# Mutating a nanobody against a Burkholderia antitoxin

The target was an antitoxin Xre/MbcA/ParS toxin-binding domain-containing protein from the Burkholderia cepacia complex.

Target sequence: MKRKGIETSIGTSGFGARPHDFEAFRKMGPLEQRSLIREGMQAIVVERVAKNLLHIPLRTLLSSLGLRNSTILRKISKNKRLSSAESDQIARVLSMFEHAVEVFEDEALAAEWALRPNIELAGLRPLDALDSQPSYDRVHDLLTRITFGLSI

Starting nanobody: QVQLQESGGGLVQAGGSLRLSCAASERISGINAYGWFRQGPGKEREFAAAIMRSGGGTYYADSVKGRFTISRDNDKNTVYLQMNSLKPDDTAVYYCAAARRAKWKRLLGGQKEKYWGQGTQVTVSS

Co-folded model of the target and the binder:
């Protein structure tokens, strides 16, 4: 029988430590997501987002998010957590990706879309437009318009 | 042919509330999303709210966030827009829309079927 456990004495497991955490994020409400961001995600989550969701080099994702390679690589190697600010950036990527999967009904197409420069974003890639609330909101508005055939 | 019919529009004073309904004439197979759009006097039609298929999210234009709530009743083939704290700037013809799932090919566009209602007038007096 599989046991659900919380590891407290060996080390702290956080969001991003397990393969199923992305599915759990999709089901979180805003207050659960806030709590997750304030607690800090496991730094390995950045590598998993880059490799398993977006299929890009880690360095490329870090550049898009304005995160320093050496800092994040060190946190990953030492099994550390991201800061609240770093975790917020990852949460925006996850939220954008979830919306894109809802629209395209295909994870590979959602990733491709997130990486393609878009005229509706002044030539930015959707992944590059998540660094402010107004531009993040614009990305979600674009995805909604795509759903109804009003944009590409 | 599926038809969308809006109802619940009318005249209301600023600060008031209205609830719009959108009924589909029959169940739409493979629905991906329902939405509400609006067109104010002298303006282009703009997005207001969307609700994705079951288990998906809801999305709102900034101008209506916190005041409008979209919901759906799949058993009744009906989508609702609850509009609270109405402002004169909310005066518009409100259109219901439905989008079916599409088969996408490398983001070159999918074949999409979308349906629009005829619209219902909402007038918010000051």
């Amino acid at each position: 029988m599989k046991r659900k456990g919380i590891e407290t004495s060996i080390g702290t497991s956080g969001f991003g430590a397990r393969p199923h955490d992305f599915e759990a994020f999709r089901k979180m409400g805003p207050l659960e997501q806030r709590s997750l961001i304030r607690e800090g995600m496991q730094a390995i989550v950045v590598e998993r987002v880059a490799k398993n969701l977006l299929h890009i080099p880690l360095r490329t994702l870090l550049s898009s998010l304005g995160l320093r390679n050496s800092t994040i690589l060190r946190k990953i190697s030492k099994n550390k957590r991201l800061s609240s600010a770093e975790s917020d950036q990852i949460a925006r990527v996850l939220s954008m990706f979830e919306h894109a999967v809802e629209v395209f009904e295909d994870e590979a197409l959602a990733a491709e879309w997130a990486l393609r420069p878009n005229i509706e974003l002044a030539g930015l890639r959707p992944l590059d437009a998540l660094d402010s609330q107004p531009s993040y909101d614009r990305v979600h508005d674009l995805l909604t318009r795509i759903t109804f055939g009003l944009s590409i | 042919q599926v038809q969308l019919q809006e109802s619940g529009g009318g005249l209301v004073q600023a600060g008031g509330s209205l609830r719009l309904s959108c009924a589909a004439s029959e169940r739409i197979s493979g629905i991906n999303a329902y939405g509400w759009f609006r067109q104010g006097p002298g303006k282009e039609r703009e997005f207001a709210a969307a609700i994705m298929r079951s288990g998906g999210g809801t999305y709102y234009a900034d101008s209506v966030k916190g005041r409008f709530t979209i919901s759906r009743d799949n058993d009744k083939n009906t989508v609702y827009l609850q509009m609270n704290s109405l402002k004169p700037d909310d005066t518009a013809v409100y259109y219901c829309a439905a989008a079916r799932r599409a088969k996408w090919k490398r983001l070159l566009g999918g074949q999409k079927e979308k349906y629009w209602g005829q619209g219902t007038q909402v007038t918010v007096s000051s």

The site was mostly helical, with one stretch of the target running from H99 to E105 and another from H140 to L150. The binder's A33, F37, A50, A97 and A99 surrounded target F148, while its CDR2 lay against target E102 and V103. Residues are numbered sequentially along each chain, not by an antibody scheme.

All structures and binding outcomes here were predicted by a model, not measured. Each step began from the baseline, the best design up to that point.

## Step 1: G35→F + A50→L + R106→L

Binder G35 grazed target F148, A50 rested against it, and R106 formed a salt bridge with target E112. The combination was predicted to be severely damaging and was dropped. No reliable complex emerged. Two larger side chains may have crowded F148, although removing the salt bridge could also have mattered.

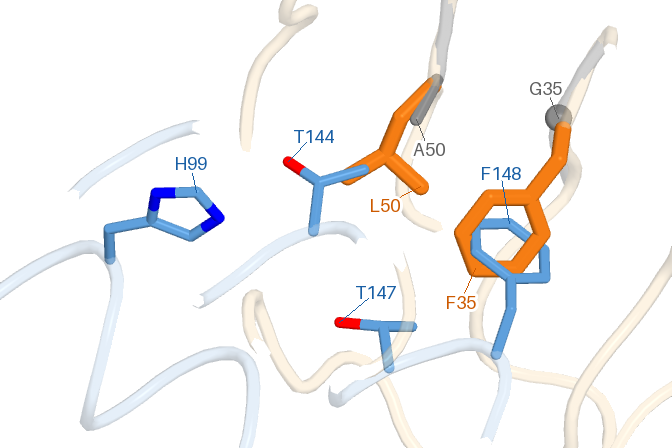
A50→L and G35→F laid onto the earlier pose near target H99, T144, T147 and F148, with old side chains gray, new ones orange and target residues blue. Here and below, any dashes link polar atoms that lie close in one sampled model; the text follows the consensus of the predictions, so the two can differ.

## Step 2: N32→Y

In CDR1, N32 lightly touched target E102, V103, E105 and T147. Tyrosine made the design less likely to bind, by the model, so asparagine stayed. The variant's placement was uncertain, leaving no contacts to explain the result.

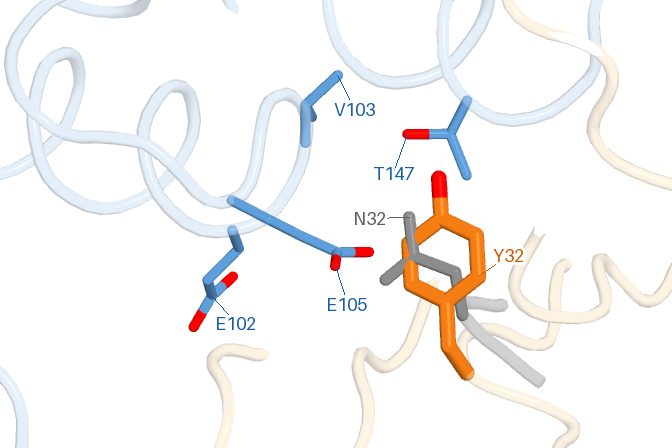
N32→Y with target E102, V103, E105 and T147.

## Step 3: Y59→Q

Binder Y59, in CDR2, lay against target H99 and hydrogen-bonded to target E102. Glutamine was predicted to be very harmful and was rejected. The model found no dependable pose. Glutamine can donate a hydrogen bond, but probably could not replace the ring's reach and flat surface.

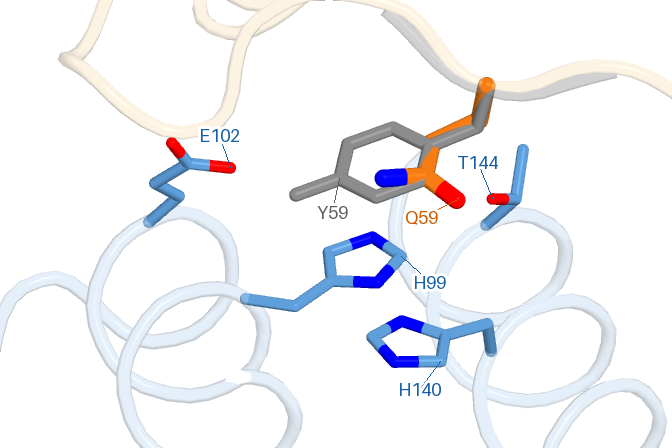
Y59→Q laid onto the earlier pose, with target H99, E102, H140 and T144.

## Step 4: K114→V

K114, in CDR3, only brushed target F148 and G149. The mutation was predicted to be beneficial and entered the baseline. Valine settled against F148, whose aromatic ring plausibly preferred a compact nonpolar neighbour to a flexible, charged one.

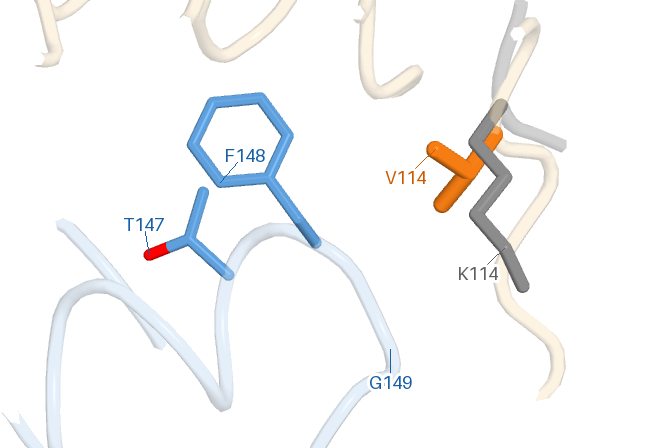
K114→V with target T147, F148 and G149.

## Step 5: K112→R

Binder K112, also in CDR3, leaned on target T147. With arginine the design was more likely to bind, by the model, and became the baseline. R112 kept that contact and hydrogen-bonded to the backbones of target V103 and T147. Its guanidinium group can donate in several directions, which probably let it link the two stretches of the site. Binder N32 also gained a hydrogen bond to target E105, and binder L108 met target I152.

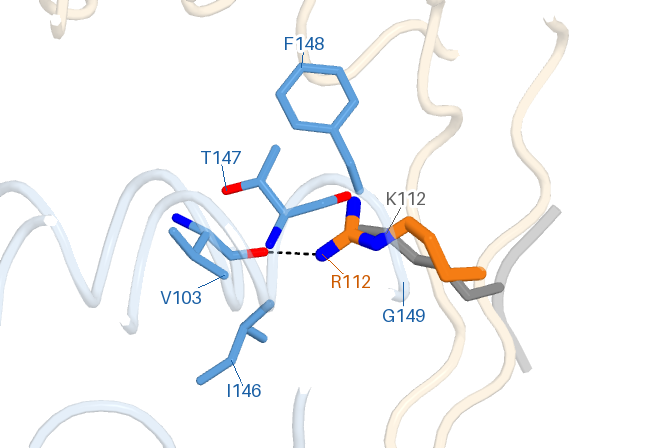
K112→R with target V103, I146, T147, F148 and G149.

## Step 6: N32→H + Y59→N + L107→N

Binder N32 hydrogen-bonded to target E105 and the E102 backbone, and Y59 engaged target H99 and E102. Binder L107 lay among target F104, L109, E112, W113 and R116. Together the mutations were predicted to be strongly deleterious and were discarded.

H32 kept the backbone bond but not the bond to E105. N59 hardly reached H99, and N107 traded its packing for a backbone hydrogen bond with R116. Binder M52 also lost its contacts. Shedding so much nonpolar contact was a likely cause, though no single mutation could be blamed.

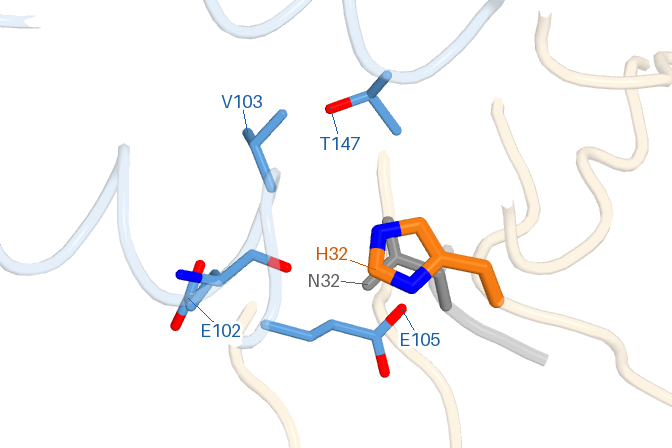
N32→H with target E102, V103, E105 and T147.

## Step 7: Y34→M

Binder Y34 had only marginal contact with target F148. Methionine was predicted to be neutral, and the baseline stood. M34 was equally peripheral, which probably explained the indifference. The bond from binder N32 to target E105 disappeared without evident cost.

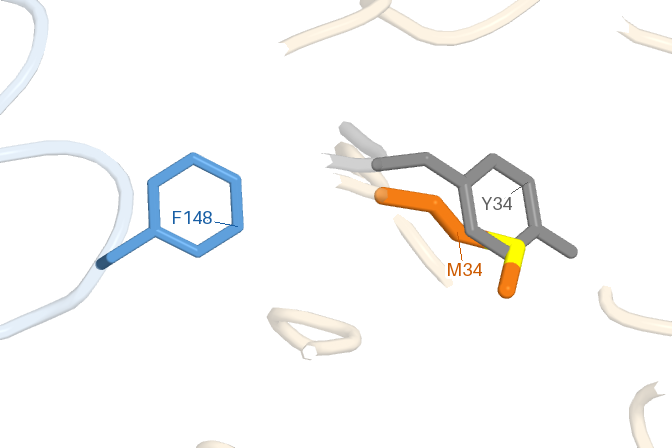
Y34→M with target F148.

## Step 8: Y34→R + G55→D + R112→F

Binder Y34 and G55 skimmed target F148 and R26, respectively, while R112 bonded to the target backbone at V103 and T147. The model judged this variant far less likely to bind, and it was set aside. It could not be placed reliably. Phenylalanine cannot make arginine's side-chain hydrogen bonds, but the two charges introduced elsewhere may also have contributed.

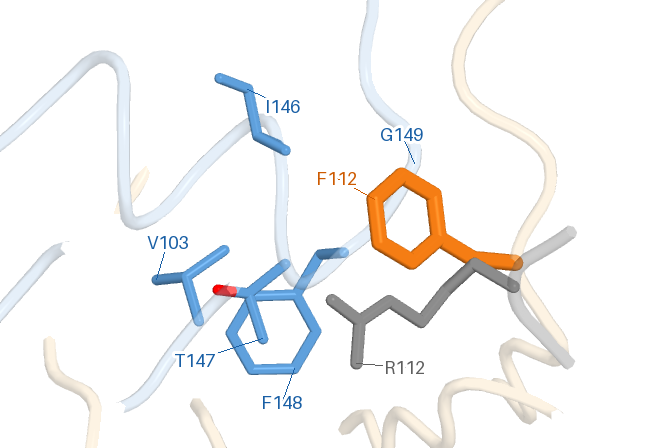
R112→F with target V103, I146, T147, F148 and G149.

## Step 9: R53→Y + G57→A + R112→S

Binder R53 formed a salt bridge with target E105, the G57 backbone bonded to target E102, and R112 linked target V103 and T147. The predicted effect was highly damaging, so the baseline remained. Y53 found no stable partner, A57 lost the backbone bond, and S112 bonded only to T147. Serine was presumably too short to span the site, though its share of the loss was not isolated.

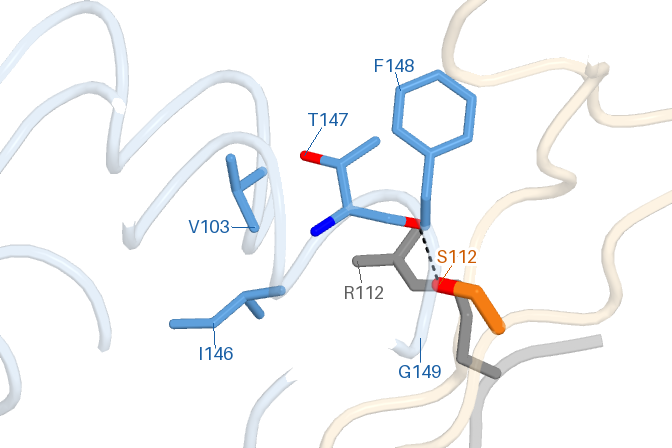
R112→S with target V103, I146, T147, F148 and G149.

## Step 10: Y59→G

Binder Y59 still held target H99 and E102. Removing its side chain was predicted to be very harmful, and tyrosine was retained. G59 made no lasting contact, and target E102 bonded to binder S54 and G56 instead of G57. The shift suggested that the tyrosine had helped hold CDR2 in register.

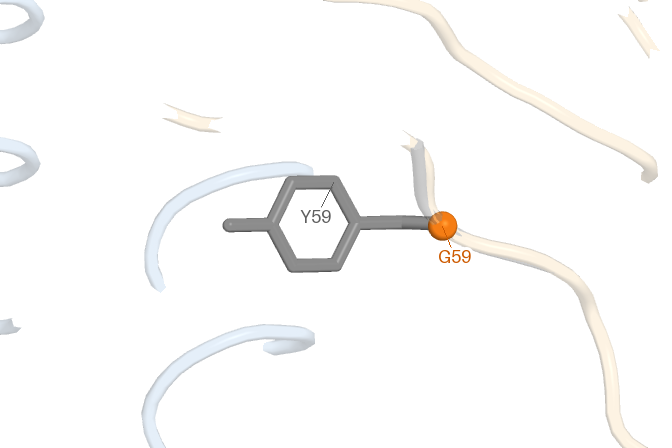
Y59→G, with the old binder laid onto the new pose and no target residue close enough to draw.

## Step 11: R53→I + Y59→F + V114→I

Binder R53 paired with target E105, Y59 engaged target H99 and E102, and V114 touched target F148. This set was predicted to be deleterious and was not kept. I53 lost the salt bridge, while I114 still met F148. F59 lay against target H99 and H140 but had no hydroxyl for E102, and binder R112 lost its bond to target V103. The missing hydroxyl was one plausible cause among several.

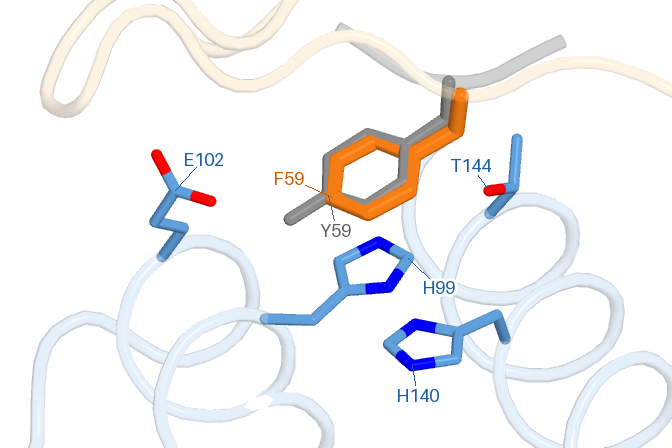
Y59→F with target H99, E102, H140 and T144.

## Step 12: M52→Y + R53→V + K105→R

Binder M52 rested on target E102, V103 and T147, R53 paired with target E105, and binder K105 had no consistent partner. The trio was predicted to be advantageous and became the baseline.

Y52 kept methionine's contacts, added target H99, and hydrogen-bonded to both H99 and T147. Neither V53 nor R105 touched the target steadily, so the salt bridge from position 53 was dispensable in this setting. Tyrosine seemed the likeliest source of the gain, but the mutations were not introduced separately.

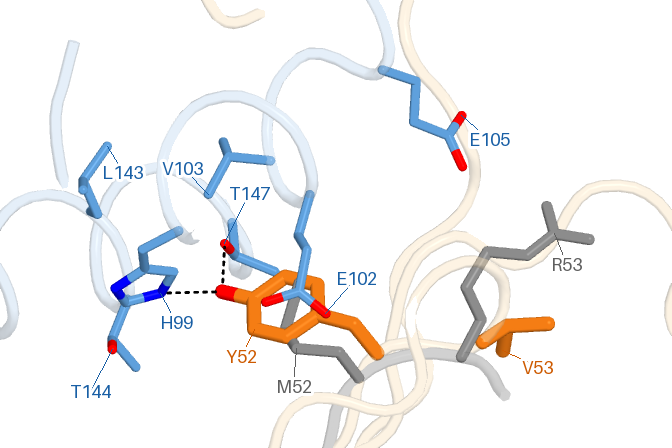
M52→Y and R53→V with target H99, E102, V103, E105, L143, T144 and T147.

## Step 13: Y52→L

Binder Y52 contacted target H99, E102, V103 and T147. Leucine left the design much less likely to bind, by the model, and was rejected. L52 reached only E102 and V103 and made neither hydrogen bond. This single mutation supported the inference that the position benefited from tyrosine's length and polar tip.

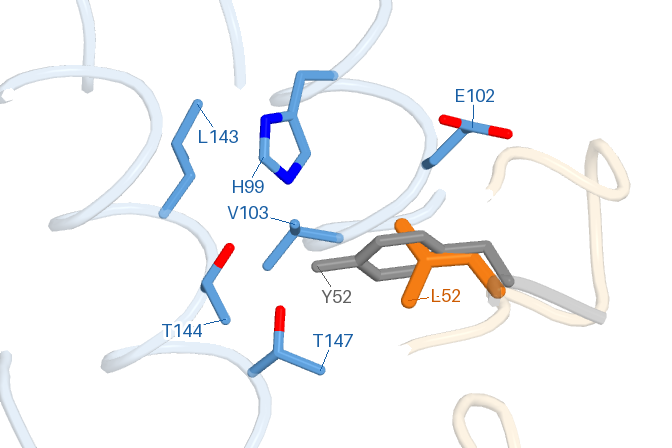
Y52→L with target H99, E102, V103, L143, T144 and T147.

## Step 14: A33→V

Binder A33 sat just within reach of target T147 and F148. Valine was predicted to be harmful, so alanine stayed. V33 pressed against both residues, but binder Y52 and A99 lost their hydrogen bond and packing, respectively, with T147. Binder N32 also lost its bond to the target E102 backbone. The branched side chain apparently gained contact at its neighbours' expense.

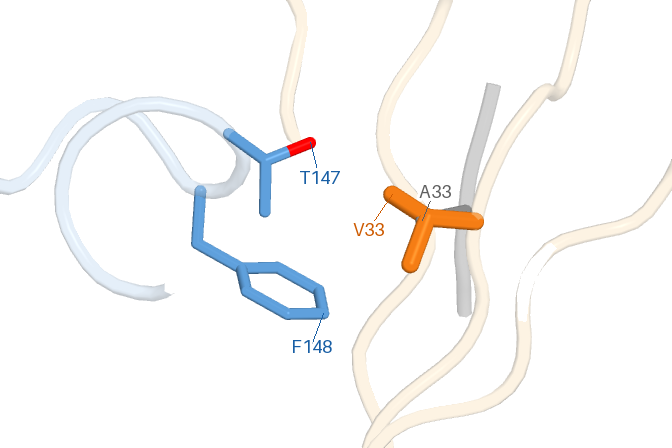
A33→V with target T147 and F148.

## Step 15: N32→Y

In this baseline, binder N32 hydrogen-bonded to the target E102 backbone. The mutation was predicted to be damaging and was dropped. Y32 lay against target V103, E105 and T147 but lacked that bond, and binder W104 lost contact with target F104, L109 and I146. The bulky ring may have disturbed the seating of CDR3.

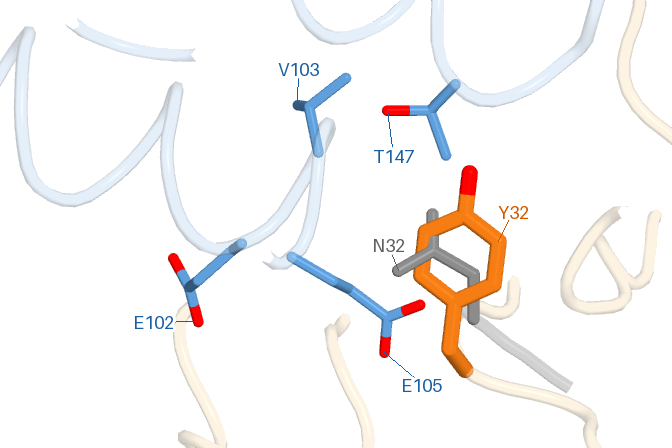
N32→Y with target E102, V103, E105 and T147.

## What the target wanted from a binder

The best design came from step 12 and carried M52→Y + R53→V + K105→R + K112→R + K114→V. By the model, it was far more likely to bind than the starting nanobody, and its interface was confidently predicted.

Final nanobody: QVQLQESGGGLVQAGGSLRLSCAASERISGINAYGWFRQGPGKEREFAAAIYVSGGGTYYADSVKGRFTISRDNDKNTVYLQMNSLKPDDTAVYYCAAARRAKWRRLLGGQREVYWGQGTQVTVSS

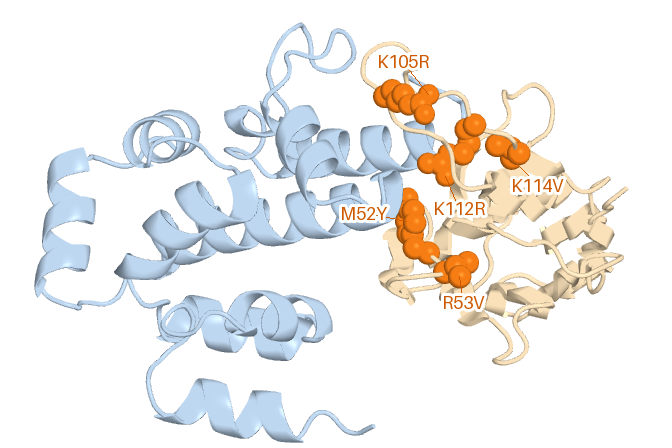
The whole final complex, with the target pale blue, the binder pale orange and side chains that differ from the start as orange spheres.

The predictions favored a nonpolar enclosure for target F148, built from binder F37, A50, A97, A99 and V114. They favored tyrosines at binder positions 52 and 59, combining ring packing with hydrogen bonds to target H99, E102 and T147, and arginine at 112 to link the target backbone at V103 and T147. Binder N32 and G57 added hydrogen bonds to target E102. Three further contacts were retained but never tested by mutation: binder F47 with target T144, R101 with target E105, and W104 with target F104, L109 and I146.

The predictions argued against extra bulk at binder positions 32 and 33 and against giving up either tyrosine. Less certainly, because the evidence came from combined mutations, they also disfavored enlarging G35 or A50, making L107 polar, and replacing R112 with a short or nonpolar side chain.